# Side-chain changes in a nanobody designed against dephospho-CoA kinase

The target was dephospho-CoA kinase, the enzyme that catalyses the last step of coenzyme A biosynthesis. The site lay mainly on a helix and the loops and short strand that follow it, near the end of the chain shown.

Target sequence: MIICVCGMIGAGKSLYCKGKNGIVSDCDELGDKEKQLDFTLENELKSENIYHITCYPTQKEREIFKNMDVKYIWINTTYSQCRNNILRRGRERDLKNMVAVLQRNEDILNRYLHSEIRFEVIDIFQTNERW

Starting nanobody: QVQLQESGGGLVQAGGSLRLSCAASGRTSSLHTVGWFRQAPGKEREFVTAILLNNGIANYADSVKGRFTISRDNAKNTAYLQMNSLKPEDTAVYYCAGSANGPSVRPSGYDYWGQGTQVTVSS

A model of the two together, with the target as the first chain:
Amino acid sequence: MIICVCGMIGAGKSLYCKGKNGIVSDCDELGDKEKQLDFTLENELKSENIYHITCYPTQKEREIFKNMDVKYIWINTTYSQCRNNILRRGRERDLKNMVAVLQRNEDILNRYLHSEIRFEVIDIFQTNERW
Amino acid sequence: QVQLQESGGGLVQAGGSLRLSCAASGRTSSLHTVGWFRQAPGKEREFVTAILLNNGIANYADSVKGRFTISRDNAKNTAYLQMNSLKPEDTAVYYCAGSANGPSVRPSGYDYWGQGTQVTVSS
């Protein structure tokens, strides 16, 4: 099964995948989205699960995955916690471009809020904002 | 597992206001999203608004932006829909919807539904 692991930058998508049994497909490791997608498709039958890490699935990914055994999950980390995680992580490329990274997270969150995809919600950081 | 009950519907003049409530009971801690949908006679159930319970962030259908506001009171397990500047085309049965999953603009994204409350806006 393809597990599409979605969420904002700094949400903990890679942390979620640590300790899971399966192959991890990560754009940061593979260089671009097309190489990532090729890796996912080439390896999806080599393990029970393949974890496809993305912020939000592209139209191309959604079209290809619709004919496959796929689950979409959302790593439900708040905007402010994502910002704090990015700062704590200290990646130079993010720190140099924090305005752009935060603007991208606003766009990712907006896509999630307007999504037609049925996401399973995963909390990996504690929150007290509940019923 | 979760029960939702709407209240606050009624008859109002165009330009008026109403506040709808959606009280949740049962396993409410499983909820992530609460939304409002509406259905006019002969039409499909359409998205109005949804709110994320953990942070209060909301989205709105274009037809209600600036006029409607969703809110929640986590202590009372209740969501509210404040409807201002009502128009005759807002006339519909309003449904509260709940999900353990992320928000959706589609009714199929929601697992729990209230019975509906009628809102009628006269001209």

Numbering is sequential along each chain and does not follow an antibody scheme. Initially, the binder's CDR2 and CDR3 loops met the target helix at Tyr112–His114, and CDR3 continued along target Glu116–Phe119. CDR1, CDR2 and framework residues surrounded target Trp131. All structures and outcomes below were computed rather than measured, and real binding may differ.

## 1. Asn101→Ala

Asn101→Ala in CDR3 gave a large predicted gain and was carried forward. Asparagine had rested against target Arg118 and Phe119; alanine touched only Arg118. Binder Val105 gained a backbone hydrogen bond with target Ser115, while binder Ser108 lost its bond to Arg118. The smaller side chain may have let the loop settle more favorably.

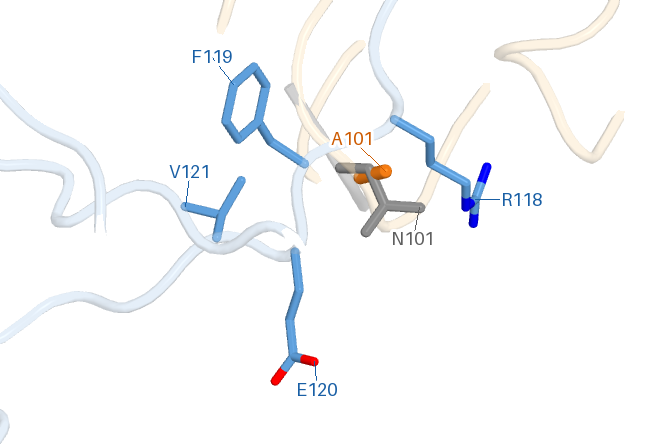
Asn101→Ala, with the old side chain in gray, the new one in orange and target Arg118, Phe119, Glu120 and Val121 in blue. The close-ups each come from a single predicted structure, whose polar contacts are dashed; a bond that most other predictions lack is treated as absent in the text.

## 2. Thr28→Gln and Ser104→Phe

With Thr28→Gln in CDR1 and Ser104→Phe in CDR3, computed binding went down, and both were dropped. Gln28 still touched target Trp131, and Phe104 reached target Tyr112 and Leu113, whereas serine had only grazed the adjoining loop. However, binder Arg72 lost its salt bridge to target Glu129, and binder Gly102 its backbone bond to target Phe119, possibly outweighing the added packing.

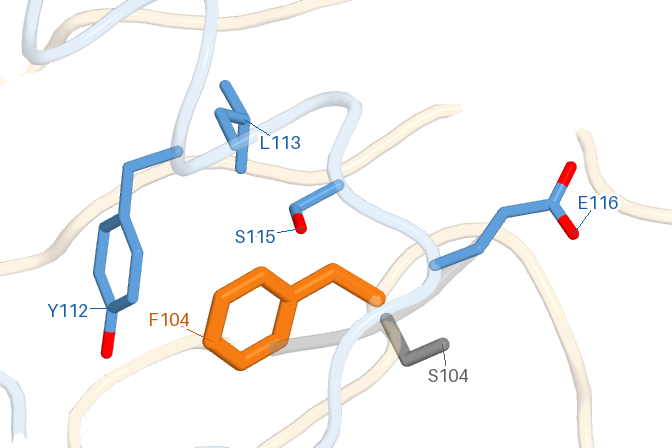
Ser104→Phe with target Tyr112, Leu113, Ser115 and Glu116.

## 3. Ser29→Gly, Leu31→Ser and Ser104→Tyr

Combining Ser29→Gly and Leu31→Ser in CDR1 with Ser104→Tyr in CDR3 produced a large predicted loss, and none was kept. CDR1 formed backbone hydrogen bonds with target Trp131, and Tyr104 engaged target Glu116 and Ile117. Yet Trp131 lost its packing against binder Leu31 and Asn74. Hydrogen bonds may have been a poor substitute for covering the indole ring, although no change was tested alone.

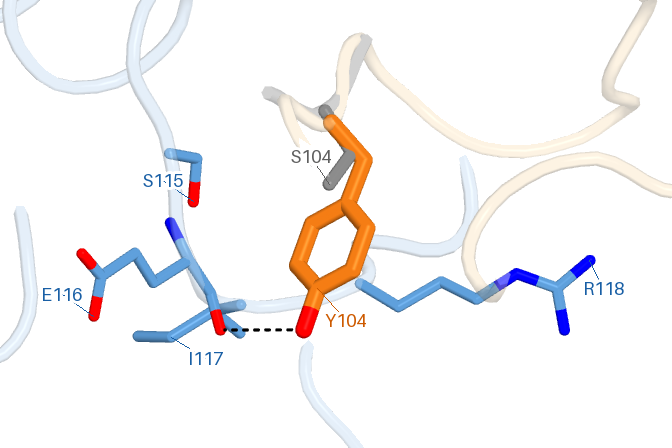
Ser104→Tyr beside target Ser115 through Arg118.

## 4. Asn59→His

Asn59→His in CDR2 was predicted to destabilize the complex strongly and was discarded. Asparagine had touched target Leu113 and hydrogen-bonded to its backbone. The variant could not be placed reliably; perhaps the bulkier ring could not reproduce that bond.

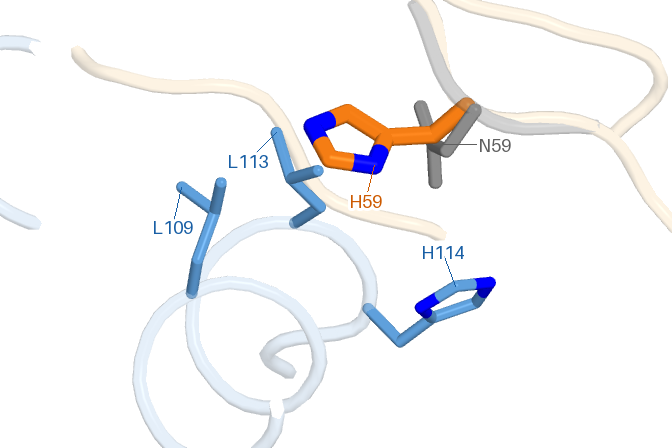
Asn59→His, laid onto the earlier design's pose, with target Leu109, Leu113 and His114.

## 5. His32→Phe

After His32→Phe in CDR1, computed binding went down sharply, so histidine stayed. It had lain against target Val121, and the variant had no dependable placement. Since both residues are aromatic, histidine's polarity or smaller size may have mattered.

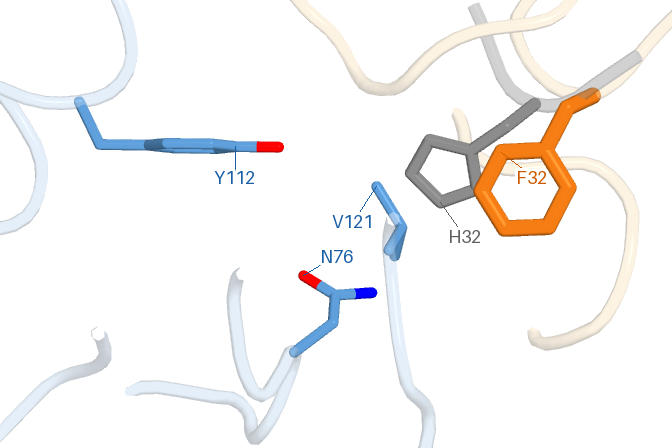
His32→Phe near target Asn76, Tyr112 and Val121.

## 6. Asp111→Pro

Asp111→Pro in CDR3 brought a large predicted loss and was rejected. It removed the carboxylate that formed a salt bridge with target Arg118, and the binder's position became uncertain. Either the missing charge or proline's backbone restriction could have been responsible.

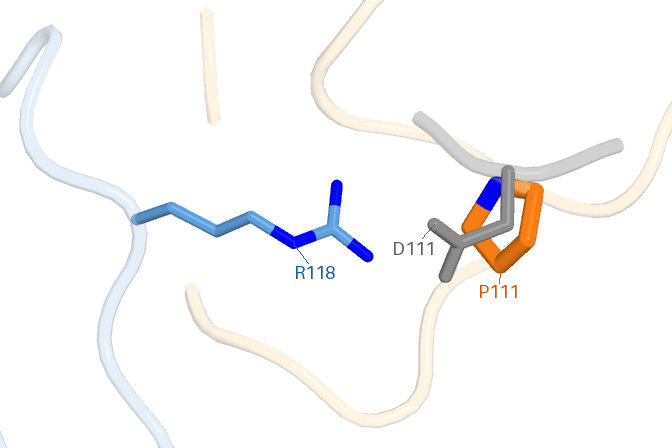
Asp111→Pro with target Arg118.

## 7. Arg106→Leu

Arg106→Leu in CDR3 was predicted to stabilize the complex and joined the best design so far. Arginine had both packed against target Glu116 and formed a salt bridge with it; leucine kept only the packing. Exposed salt bridges often contribute little, and leucine may have provided the contact with less flexibility to lose.

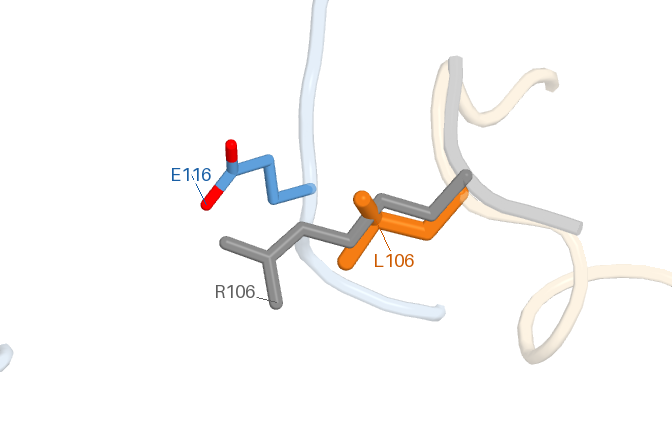
Arg106→Leu beside target Glu116.

## 8. Ala101→Pro

A large predicted loss followed Ala101→Pro in CDR3, and alanine was retained. Alanine had contacted target Arg118, whereas the proline variant yielded no trustworthy arrangement. Unlike asparagine and alanine, proline lacks a backbone NH and has a restraining ring, which may have distorted the loop.

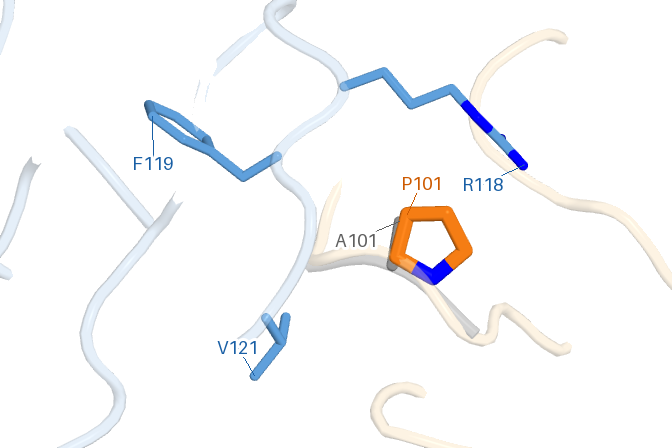
Ala101→Pro with target Arg118, Phe119 and Val121.

## 9. Leu53→Trp

Leu53→Trp in CDR2 left computed binding about the same and was not adopted. Leucine had packed against target Trp131, but tryptophan found no consistent partner, and binder Ala24, Thr28 and Leu31 also lost contact with Trp131. The contacts did not explain why this cost so little.

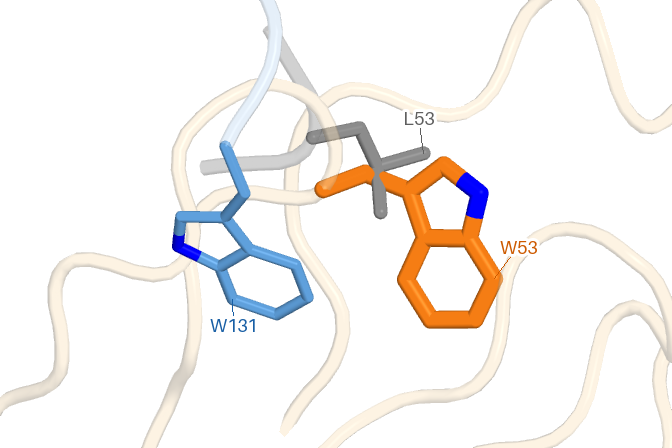
Leu53→Trp with target Trp131.

## 10. Pro103→Ala

Pro103→Ala in CDR3 was predicted to destabilize the complex, so proline remained. Alanine preserved the contacts with target Tyr112 and Leu113 and added a hydrogen bond from its backbone to Tyr112. Elsewhere, binder Ile57 lost contact with Leu113, and binder Ser99 its bond to target Arg118. Proline's ring may have held the loop in a better shape.

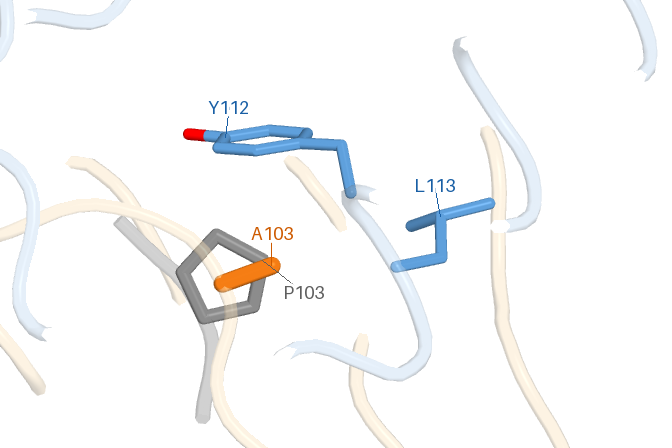
Pro103→Ala against target Tyr112 and Leu113.

## 11. Asn54→His

With Asn54→His in CDR2, computed binding was essentially unchanged, and asparagine was kept. Both side chains only brushed target Asn76 and Glu129, consistent with a peripheral role in this design.

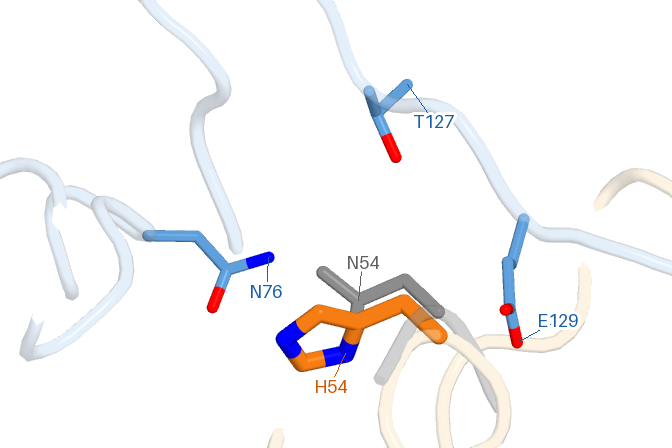
Asn54→His near target Asn76, Thr127 and Glu129.

## 12. Ile57→Ser, Val105→Thr and Tyr110→Trp

When Ile57→Ser in CDR2 accompanied Val105→Thr and Tyr110→Trp in CDR3, computed binding went up, and all three were carried forward. Ser57 largely withdrew from target Leu113. Thr105 retained valine's contact with target His114 and backbone bond with Ser115, while Trp110, like tyrosine, scarcely reached target Arg118. Binder Leu52 gained packing against target Tyr112, and binder Asn54 a hydrogen bond to target Asn76. CDR2 may have settled better, but no single change could be credited.

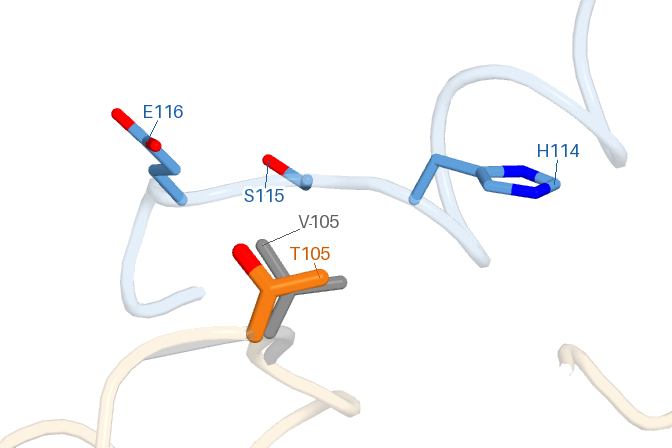
Val105→Thr with target His114, Ser115 and Glu116.

## 13. Pro103→Trp

Pro103→Trp in CDR3 sent computed binding steeply down and was discarded. Proline had fitted against target Tyr112 and Leu113, and the variant gave no reliable complex. Together with the milder alanine result, this suggested a need for a compact, rigid residue.

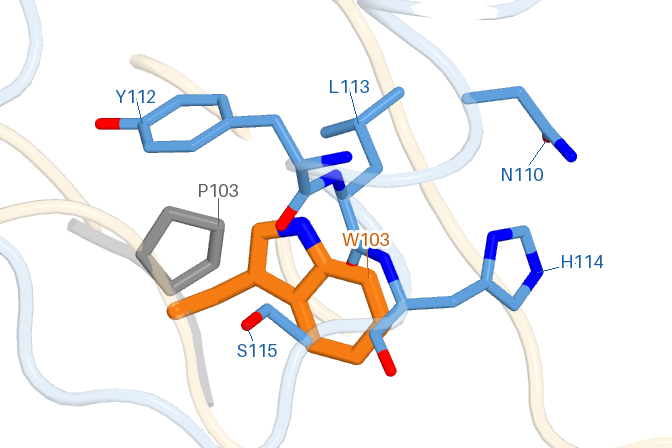
Pro103→Trp, laid onto the earlier design's pose, with target Asn110 and Tyr112 through Ser115.

## 14. Gly102→Ser

Gly102→Ser in CDR3 caused a large predicted loss, and glycine stayed. Serine kept the backbone bond with target Phe119 and added contacts with target Tyr112, Ile117 and Phe119. However, binder Thr105 lost its hold on target His114 and Ser115, and binder Asn59 its packing against target Leu113. Making room for a side chain probably displaced the neighboring loop segment.

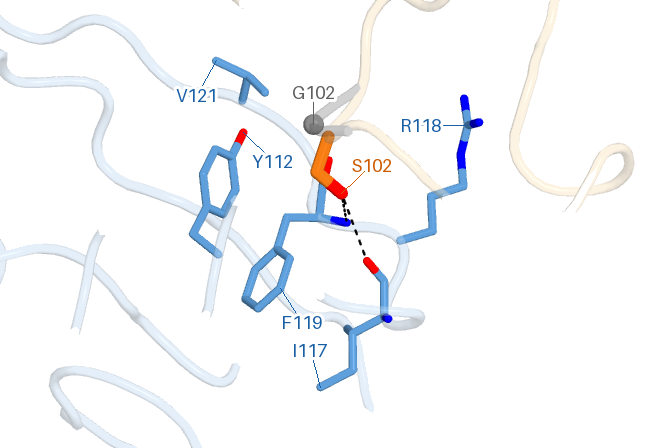
Gly102→Ser among target Tyr112, Ile117, Arg118, Phe119 and Val121.

## 15. Thr33→Val and Asn55→Gln

Thr33→Val in CDR1 and Asn55→Gln in CDR2 were together predicted to stabilize the complex and entered the best design so far. Position 33 had no persistent target contact before or after. Asn55 had only grazed target Thr78, whereas Gln55 packed against it and hydrogen-bonded to the backbone of target Tyr79. Binder Asn54 also gained a bond to the backbone of target Asn76. Glutamine's longer reach was a plausible cause, but an indirect contribution from Val33 could not be excluded.

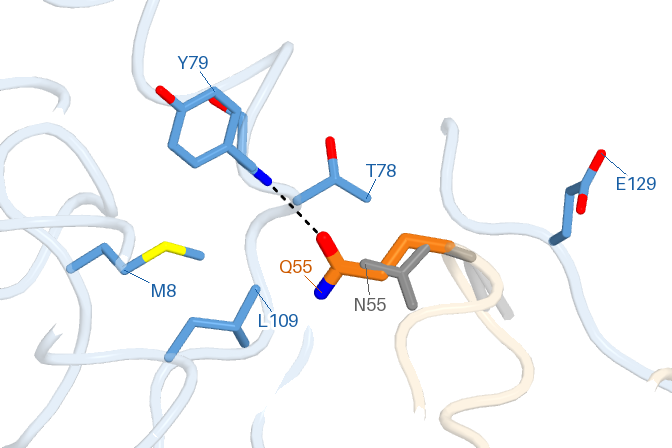
Asn55→Gln with target Met8, Thr78, Tyr79, Leu109 and Glu129.

## 16. Leu52→Arg

Leu52→Arg in CDR2 was predicted to destabilize the complex severely and was rejected. Leucine had covered target Tyr112 and Leu113, and the variant's placement was uncertain. A long, charged side chain probably suited this hydrophobic patch poorly.

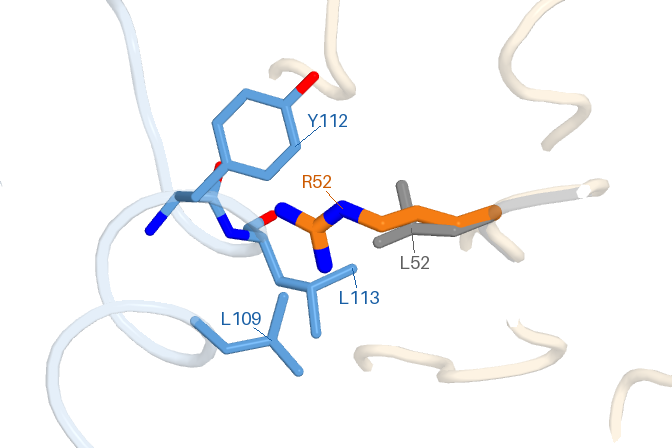
Leu52→Arg, laid onto the earlier design's pose, with target Leu109, Tyr112 and Leu113.

## Final design and target preferences

Variant 15 was the best overall, with a confidently modelled interface and a large predicted gain over the start. It carried Thr33→Val, Asn55→Gln, Ile57→Ser, Asn101→Ala, Val105→Thr, Arg106→Leu and Tyr110→Trp.

Final nanobody: QVQLQESGGGLVQAGGSLRLSCAASGRTSSLHVVGWFRQAPGKEREFVTAILLNQGSANYADSVKGRFTISRDNAKNTAYLQMNSLKPEDTAVYYCAGSAAGPSTLPSGWDYWGQGTQVTVSS

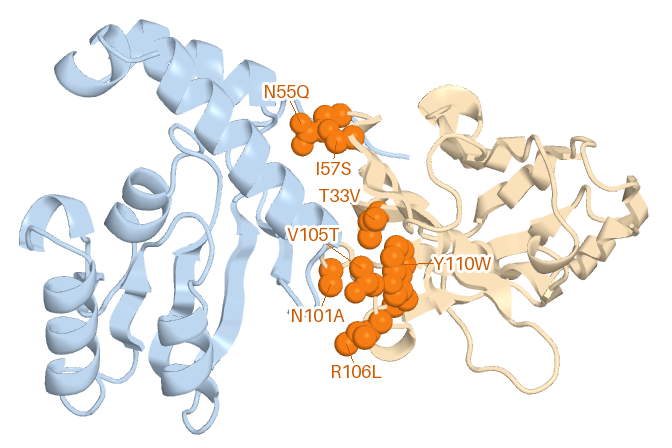
The final complex, with the target in pale blue, the binder in pale orange and side chains that differ from the start as orange spheres.

The predictions favored compact CDR3 residues along target Tyr112–Phe119: alanine at 101, glycine at 102 and proline at 103, with backbone hydrogen bonds from positions 102 and 105. They preferred leucine to arginine at 106 and retained acidic Asp111 opposite target Arg118. At the target helix they favored the binder's hydrophobic Leu52 and hydrogen-bonding Asn59, with His32 nearby against target Val121. Binder Gln55 extended the interface to target Thr78 and Tyr79. Binder Leu31, Val34, Leu53 and framework residues enclosed target Trp131, although some of that packing appeared dispensable.

The predictions disfavored proline at 101 or 111, serine at 102, alanine or tryptophan at 103, arginine at 52, histidine at 59 and phenylalanine at 32. Aromatic residues at 104 also accompanied predicted losses, but were tested only alongside other changes. Overall, preserving the fit of the loops tended to serve computed binding better than adding contacts at a single position.